# Reshaping a minibinder against a GreA/GreB domain protein

The surface this binder covered was a pair of helical stretches and their neighbouring loops, where aromatic side chains lay among lysines and other polar residues. It belonged to a transcription elongation factor GreA/GreB C-terminal domain-containing protein from Mucilaginibacter, and a 74-residue minibinder lay against it with two helices. Every structure and outcome here was computed from models of the interface, and none was measured.

Target sequence: MRTIPLILTKEEYKLLTDQYESVTTPVFNKQKLFQELKDAKIVGPQSMPLNVVSSNSDVLIWNINKNQTFSISIVAEDSPERGTNKIRVTDPIVVALLGYPAGAMTEWEMKDGINKFKVISVGQGRVDDALAGHHRS

Starting binder: DEDDEDDEEFRKDFRKRQLRAYRKFKKLFRKTKRKFERIGASGSPEVRERLRKLIAILKEQIKLYKEFYLQSLQ

Computed backbone of the complex, before any changes:
């Protein structure tokens, strides 16, 4: 389950390949992206599983190295949304987690070194009072 | 599955990206090395150090993408 390929939209795949090809991306992160992108599954937005981190997700994250849990709301690069937890898709924490399902763990080299992250939960663009389960099991 | 053909297209595209990245960084390395040589010893120490560091980074990146490309041929 945690070893399945990343699931990405075309736009997310392009975003990750841009990061992979950037001179500023650390070698550790390029090696991770190489392994992930070579086998990634590309889906249309309508086929994106609800438990997978995507460009519109609300994500609860555990930084295992720091024993800190925090949440982010991922927004498109050109979104007018503002807020402390509104994080652009190009932010390192988003790049680290895109395409991973809830429950997955992965490592990413941040400014302060390599950190392990666990995706605790994923919500897809909050709608009021929605208790809809996954459209997929 | 209908998505298998699209996946193969993206895997093929990804293999080509290693070679494109390799060539891109080689070109940038050559440009950076020429700039470093033009500035010479009379250039600002800070600029020279930045260029030295960039040259070292580019050498490492070129080697990395070459290795990725070779792995992707399997």
């Amino acid at each position: 389950m945690r070893t399945i390929p990343l699931i990405l939209t075309k736009e997310e795949y392009k975003l990750l390949t841009d990061q992979y090809e950037s001179v500023t991306t650390p070698v550790f992160n390029k090696q991770k992206l190489f392994q992930e992108l070579k086998d990634a599954k590309i889906v249309g937005p309508q086929s994106m599983p609800l438990n997978v981190v995507s460009s519109n997700s609300d994500v609860l994250i555990w930084n295992i190295n720091k024993n800190q849990t925090f949440s982010i709301s991922i927004v498109a690069e050109d979104s007018p949304e503002r807020g402390t937890n509104k994080i652009r898709v190009t932010d390192p924490i988003v790049v680290a987690l895109l395409g991973y399902p809830a429950g997955a763990m992965t490592e990413w080299e941040m400014k302060d070194g390599i950190n392990k992250f666990k995706v605790i939960s994923v919500g897809q663009g909050r709608v009021d009072d929605a208790l809809a389960g996954h459209h997929r099991s | 599955d209908e998505d298998d053909e699209d996946d193969e297209e993206f895997r093929k595209d990804f293999r080509k990206r290693q070679l494109r990245a390799y060539r891109k960084f080689k070109k940038l390395f050559r440009k950076t090395k020429r700039k470093f040589e033009r500035i010479g010893a009379s250039g600002s120490p800070e600029v020279r150090e930045r260029l030295r560091k960039l040259i070292a980074i580019l050498k490492e990146q070129i080697k990395l993408y070459k290795e990725f490309y070779l792995q992707s041929l399997q």

Each variant carried replacements in the binder and was compared with the parent, the best design up to that point.

## 1. R17Q and L64E

Under the R17Q and L64E variant, interaction with the target was predicted to be strongly disfavoured. In the parent, R17 on the first helix had formed a salt bridge with target E21, while L64 on the second lay against target V27 and K30. The variant could not be placed reliably. Losing a charge pair and making a hydrophobic contact acidic could each have hurt.

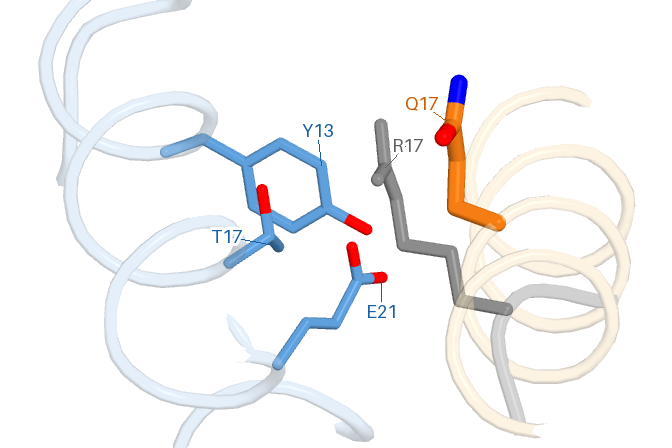
R17Q overlaid on the parent's pose near target Y13, T17 and E21, with the old side chain gray, the new one orange and the target's residues blue. Dashes in these pictures mark polar contacts in a single prediction; only those that persist from model to model count as bonds in the text.

## 2. D3N and I57P

With D3N and I57P, the binder's predicted affinity held about steady, and the parent stayed. Binder D3 and D7 both lost their salt bridges to target K41, suggesting that these were dispensable. I57 had only grazed target V23. Proline usually disrupts helices, but the pair showed no clear penalty.

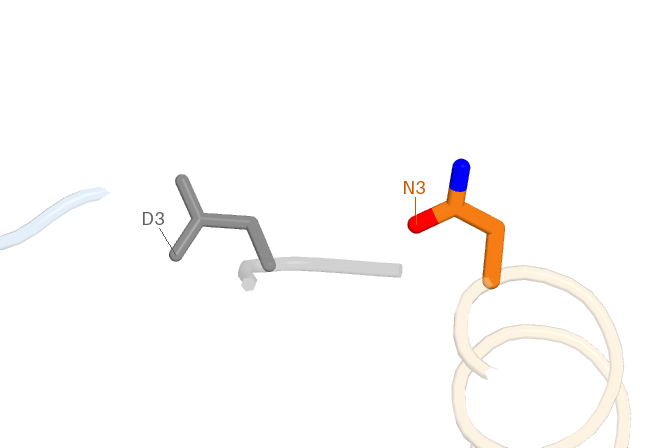
D3N, with the old binder overlaid on the new pose and no target residue near enough to draw.

## 3. F14K and F25E

Introduced together, F14K and F25E gave a severely compromised predicted affinity. On the first helix, F14 had nestled among target T17, Y20, F34, L37 and K38, and F25 had covered target V23. No dependable binding arrangement emerged, plausibly because charged groups suited these largely nonpolar patches poorly.

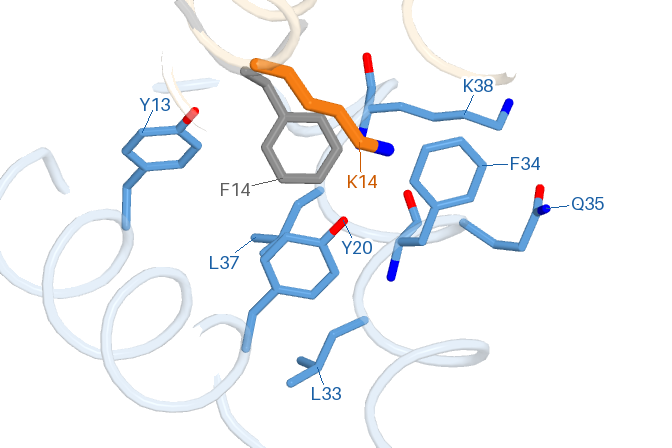
F14K overlaid on the parent's pose, near target Y20, F34, L37 and K38.

## 4. E60D and F68I

Binding was predicted to be heavily disfavoured under E60D and F68I. On the second helix, F68 had spanned target Y20, K30, Q31 and F34, whereas isoleucine reached only Y20 and F34. The shorter D60 also nearly let go of target V27. Either loss of reach may have contributed.

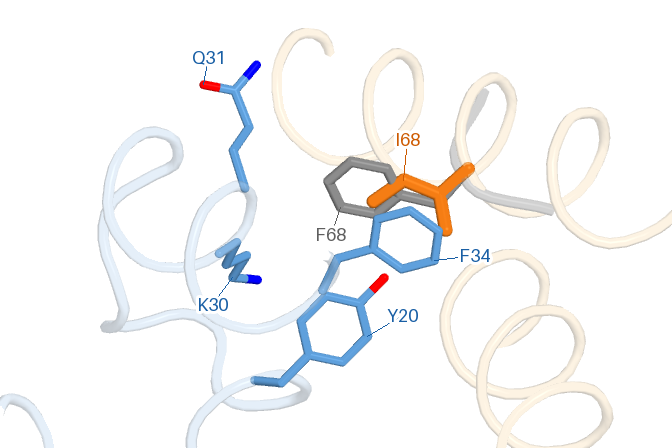
F68I beside target Y20, K30, Q31 and F34.

## 5. R17T and F68M

When the binder carried R17T and F68M, its computed affinity fell sharply. Threonine touched target T17, Y20 and E21 but could not reproduce arginine's salt bridge. Methionine, like isoleucine, missed target K30 and Q31, hinting that position 68 needed a flat ring.

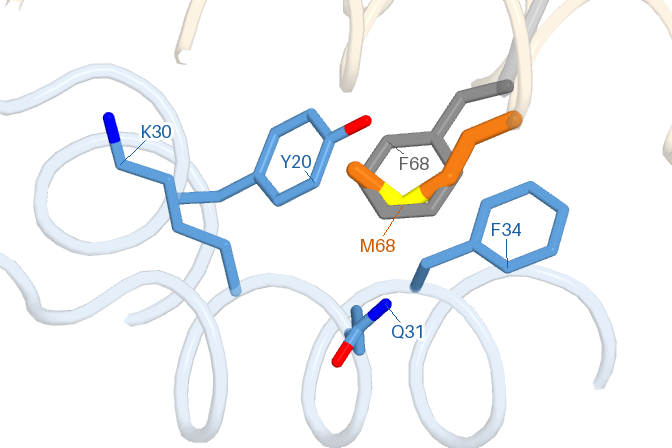
F68M beside target Y20, K30, Q31 and F34.

## 6. D7I and R11E

D7I and R11E gave a compromised predicted affinity. Binder D7 had paired with target K41, and R11 had brushed target K38 and D39; neither replacement held a contact. Binder F14 also slipped off target T17 and Y20. Variant 2 had tolerated losing the K41 bridges, so their role in this drop was doubtful.

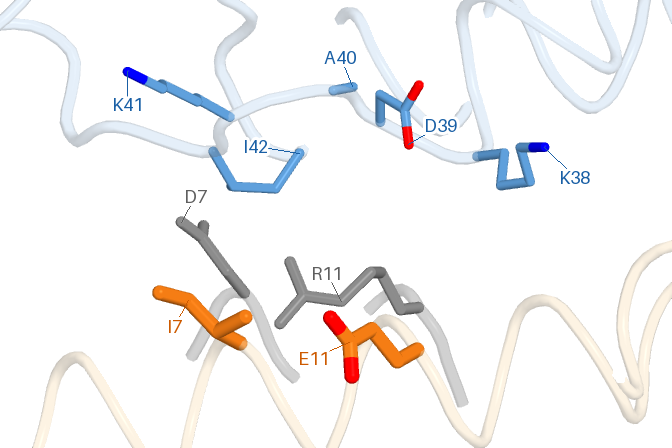
D7I and R11E near target K38, D39 and K41.

## 7. D3E and Q61D

Under D3E and Q61D, the modelled interaction was favoured, and this variant became the parent. On the second helix, Q61 had hydrogen-bonded to target K30. Aspartate kept the packing against that lysine and formed a salt bridge with it. E3 lost the link to target K41, so the new charge pair seemed the likelier cause, although it was not tested alone.

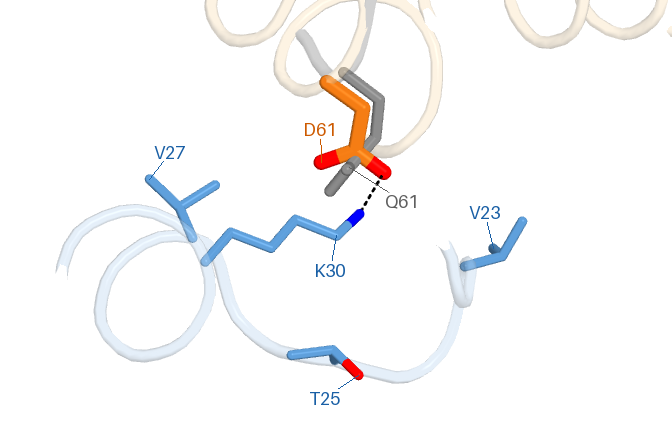
Q61D near target V23, T25, V27 and K30.

## 8. F10R and F68H

Carrying F10R and F68H, the binder roughly kept its predicted affinity, and neither replacement was retained. Histidine preserved the ring's packing on target Y20, Q31 and F34 and added a hydrogen bond to Y20. Arginine traded F10's packing around target Y13 for a hydrogen bond to the backbone of target A40, but sat near the like charge of target K41. Gains and losses may have cancelled.

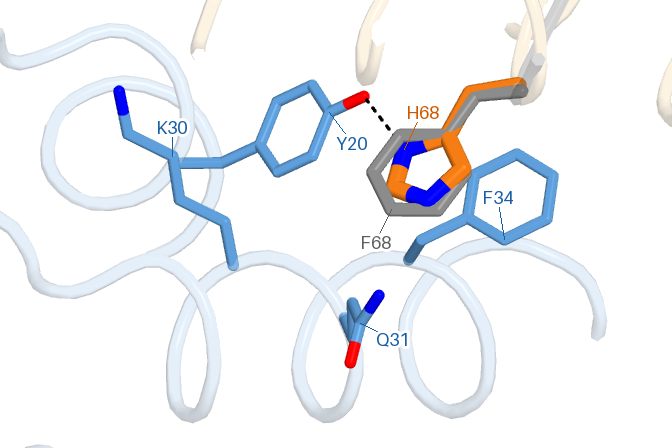
F68H beside target Y20, K30, Q31 and F34.

## 9. A21V and F68H

A21V and F68H gave an improved predicted affinity, and both passed into the new parent. On the first helix, valine reached target E21, where alanine had made no lasting contact. H68 hydrogen-bonded to both target Y20 and Q31, and binder R17 now packed against and hydrogen-bonded to target Y13. A little extra bulk and a polar ring both plausibly fitted, but their contributions were not separated.

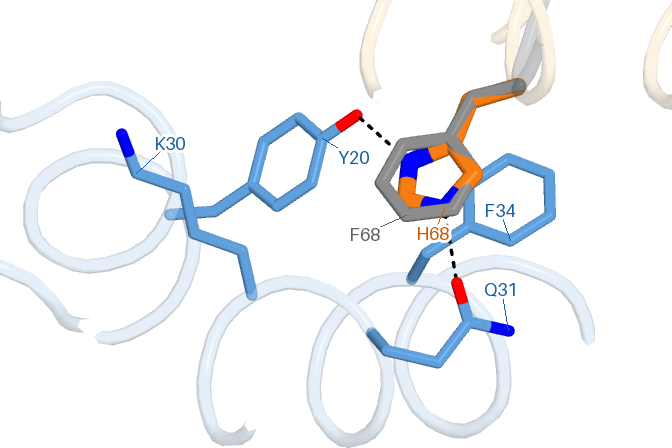
F68H among target Y20, K30, Q31 and F34.

## 10. F10R and K24R

Under F10R and K24R, the predicted interaction was essentially unaffected, and the parent remained. R10 gave up packing on target Y13 for a hydrogen bond to the backbone of target K38. R24 formed a salt bridge with target E21, where the parent's lysine had no stable contact. These new polar links brought no net benefit.

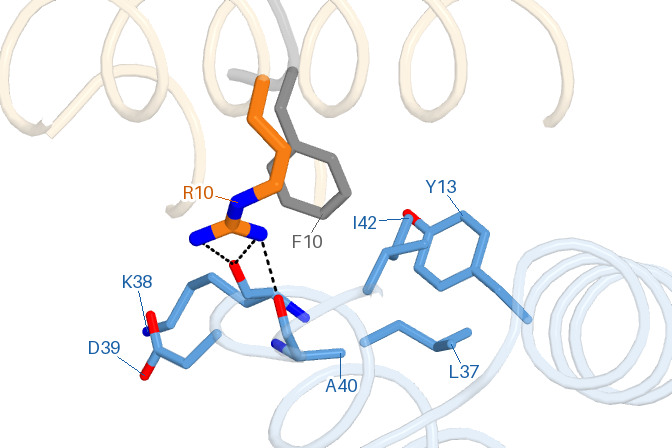
F10R near target Y13, L37, K38 and A40.

## 11. F14A and F25I

With F14A and F25I, the binder's expected affinity fell steeply. F14 had rested on target F34, L37 and K38, and F25 on target E21 and V23. The variant found no convincing placement even though both replacements were nonpolar, suggesting that size or shape mattered at one or both sites.

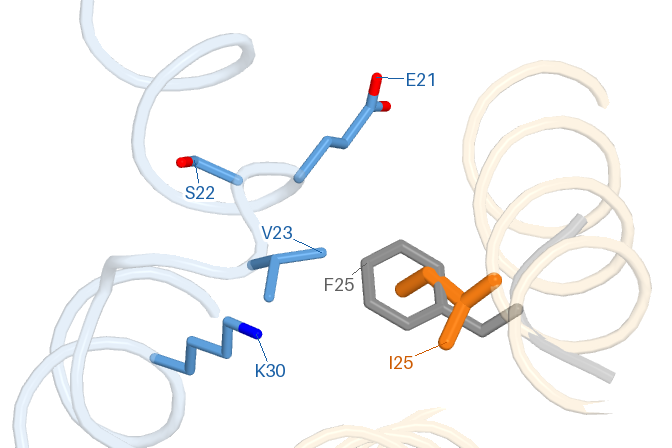
F25I overlaid on the parent's pose, near target E21, S22, V23 and K30.

## 12. I57Q and L64E

Introducing I57Q and L64E badly compromised the predicted affinity. I57 had only skimmed target V23, while L64 had packed on target K30, and the new complex could not be modelled reliably. Since position 57 had tolerated proline, L64E was the stronger suspect. A nearby lysine apparently did not guarantee that an acid would fit.

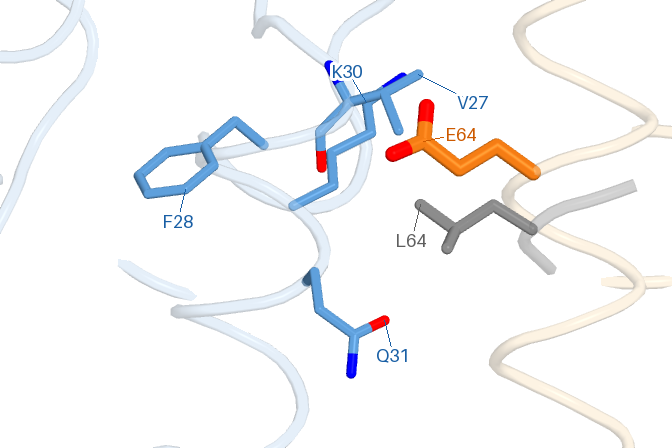
L64E overlaid on the parent's pose, near target V27, F28, K30 and Q31.

## 13. R17V and Y65Q

The R17V and Y65Q variant was predicted to strongly disfavour binding. On the second helix, Y65 had packed on target Y20 and K30, hydrogen-bonding to the former's backbone and to the lysine. Glutamine held only Y20. Valine touched target T17 and E21 but lost arginine's hold on target Y13. Both smaller side chains probably lacked the necessary reach.

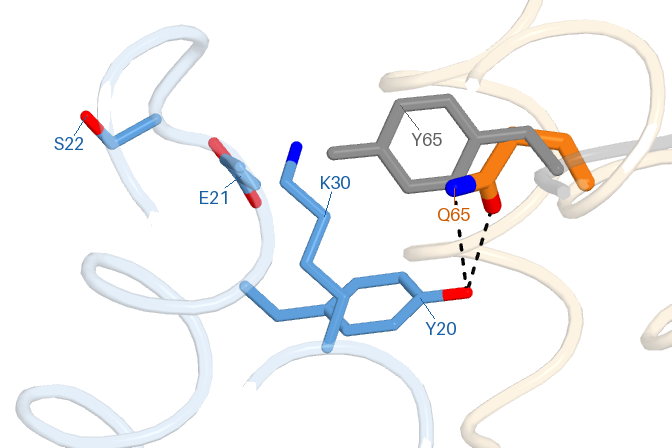
Y65Q near target Y20, E21, S22 and K30.

## 14. R17E and L64V

Once the binder carried R17E and L64V, its predicted affinity dropped far below the parent's. R17 had engaged target Y13, and L64 target K30; the variant had no trustworthy docked structure. Glutamate may have been repelled by target E21, and valine may have been too short to stand in for leucine.

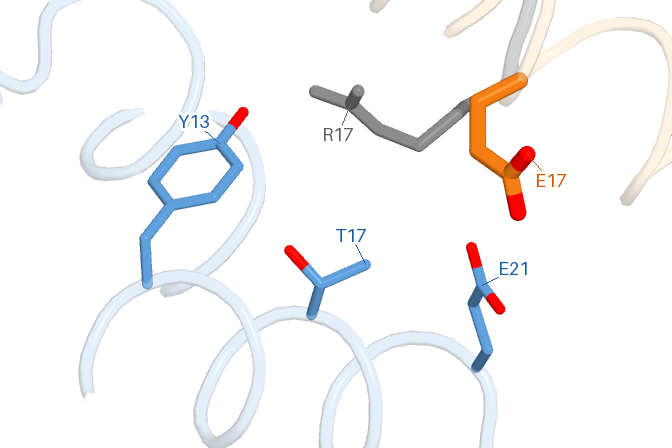
R17E overlaid on the parent's pose, near target Y13, T17 and E21.

## 15. L54V and D61Y

L54V and D61Y gave a largely conserved predicted affinity and were not carried forward. Valine lost L54's faint touch on target V23. Tyrosine gave up the salt bridge to target K30, but packed on target V23, V27 and K30 and hydrogen-bonded to the backbone at V23 and T25. Broader coverage apparently made up for the missing charge.

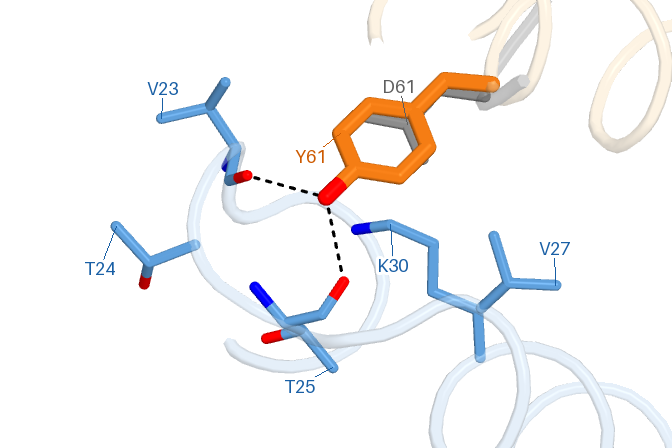
D61Y near target V23, T24, T25, V27 and K30.

## 16. L58I and Y65V

Under L58I and Y65V, the computed interaction was greatly disfavoured. Position 58 grazed target V23 both before and after. Valine, however, lost tyrosine's hydrogen bonds and scarcely reached target Y20. The binder shifted and its D61 parted from target K30, suggesting that Y65 had helped hold the helix in place.

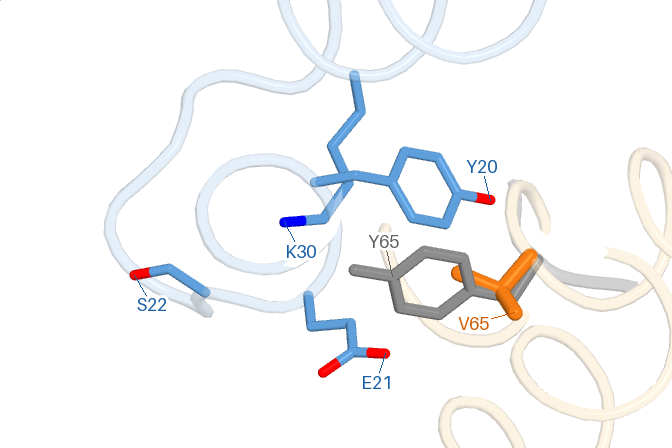
Y65V near target Y20, E21, S22 and K30.

## What this target wants from a binder

The best design was variant 9, carrying D3E, A21V, Q61D and F68H. Its interface was confidently modelled, and its predicted binding was far better than that of the starting binder.

Final binder: DEEDEDDEEFRKDFRKRQLRVYRKFKKLFRKTKRKFERIGASGSPEVRERLRKLIAILKEDIKLYKEHYLQSLQ

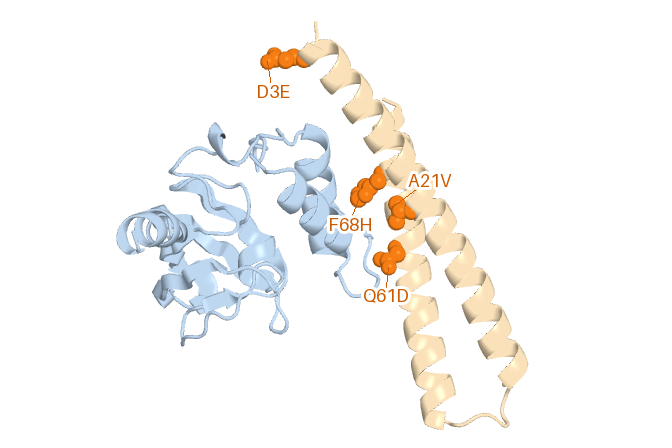
The final complex, with the target pale blue, the binder pale orange and the side chains that differ from the start as orange spheres.

Replacements came in pairs, so preferences at single positions remained inferences. On the binder's first helix, the predictions favoured phenylalanines at 14 and 25, covering the target's F34 and L37 patch and its V23. They also favoured a long, basic arginine at 17 near target Y13 and E21, with valine at 21 reaching E21.

On the second helix, they favoured partners for target Y20 and K30: aspartate or tyrosine at 61, leucine at 64 and tyrosine at 65. Position 68 did best with a ring, and histidine could add hydrogen bonds to target Y20 and Q31.

Binder positions 3, 10, 24, 54 and 57 looked more forgiving. The predictions argued against shrinking or adding charge to the side chains at 14, 25 and 64, removing the arginine at 17, or giving up the rings at 65 and 68.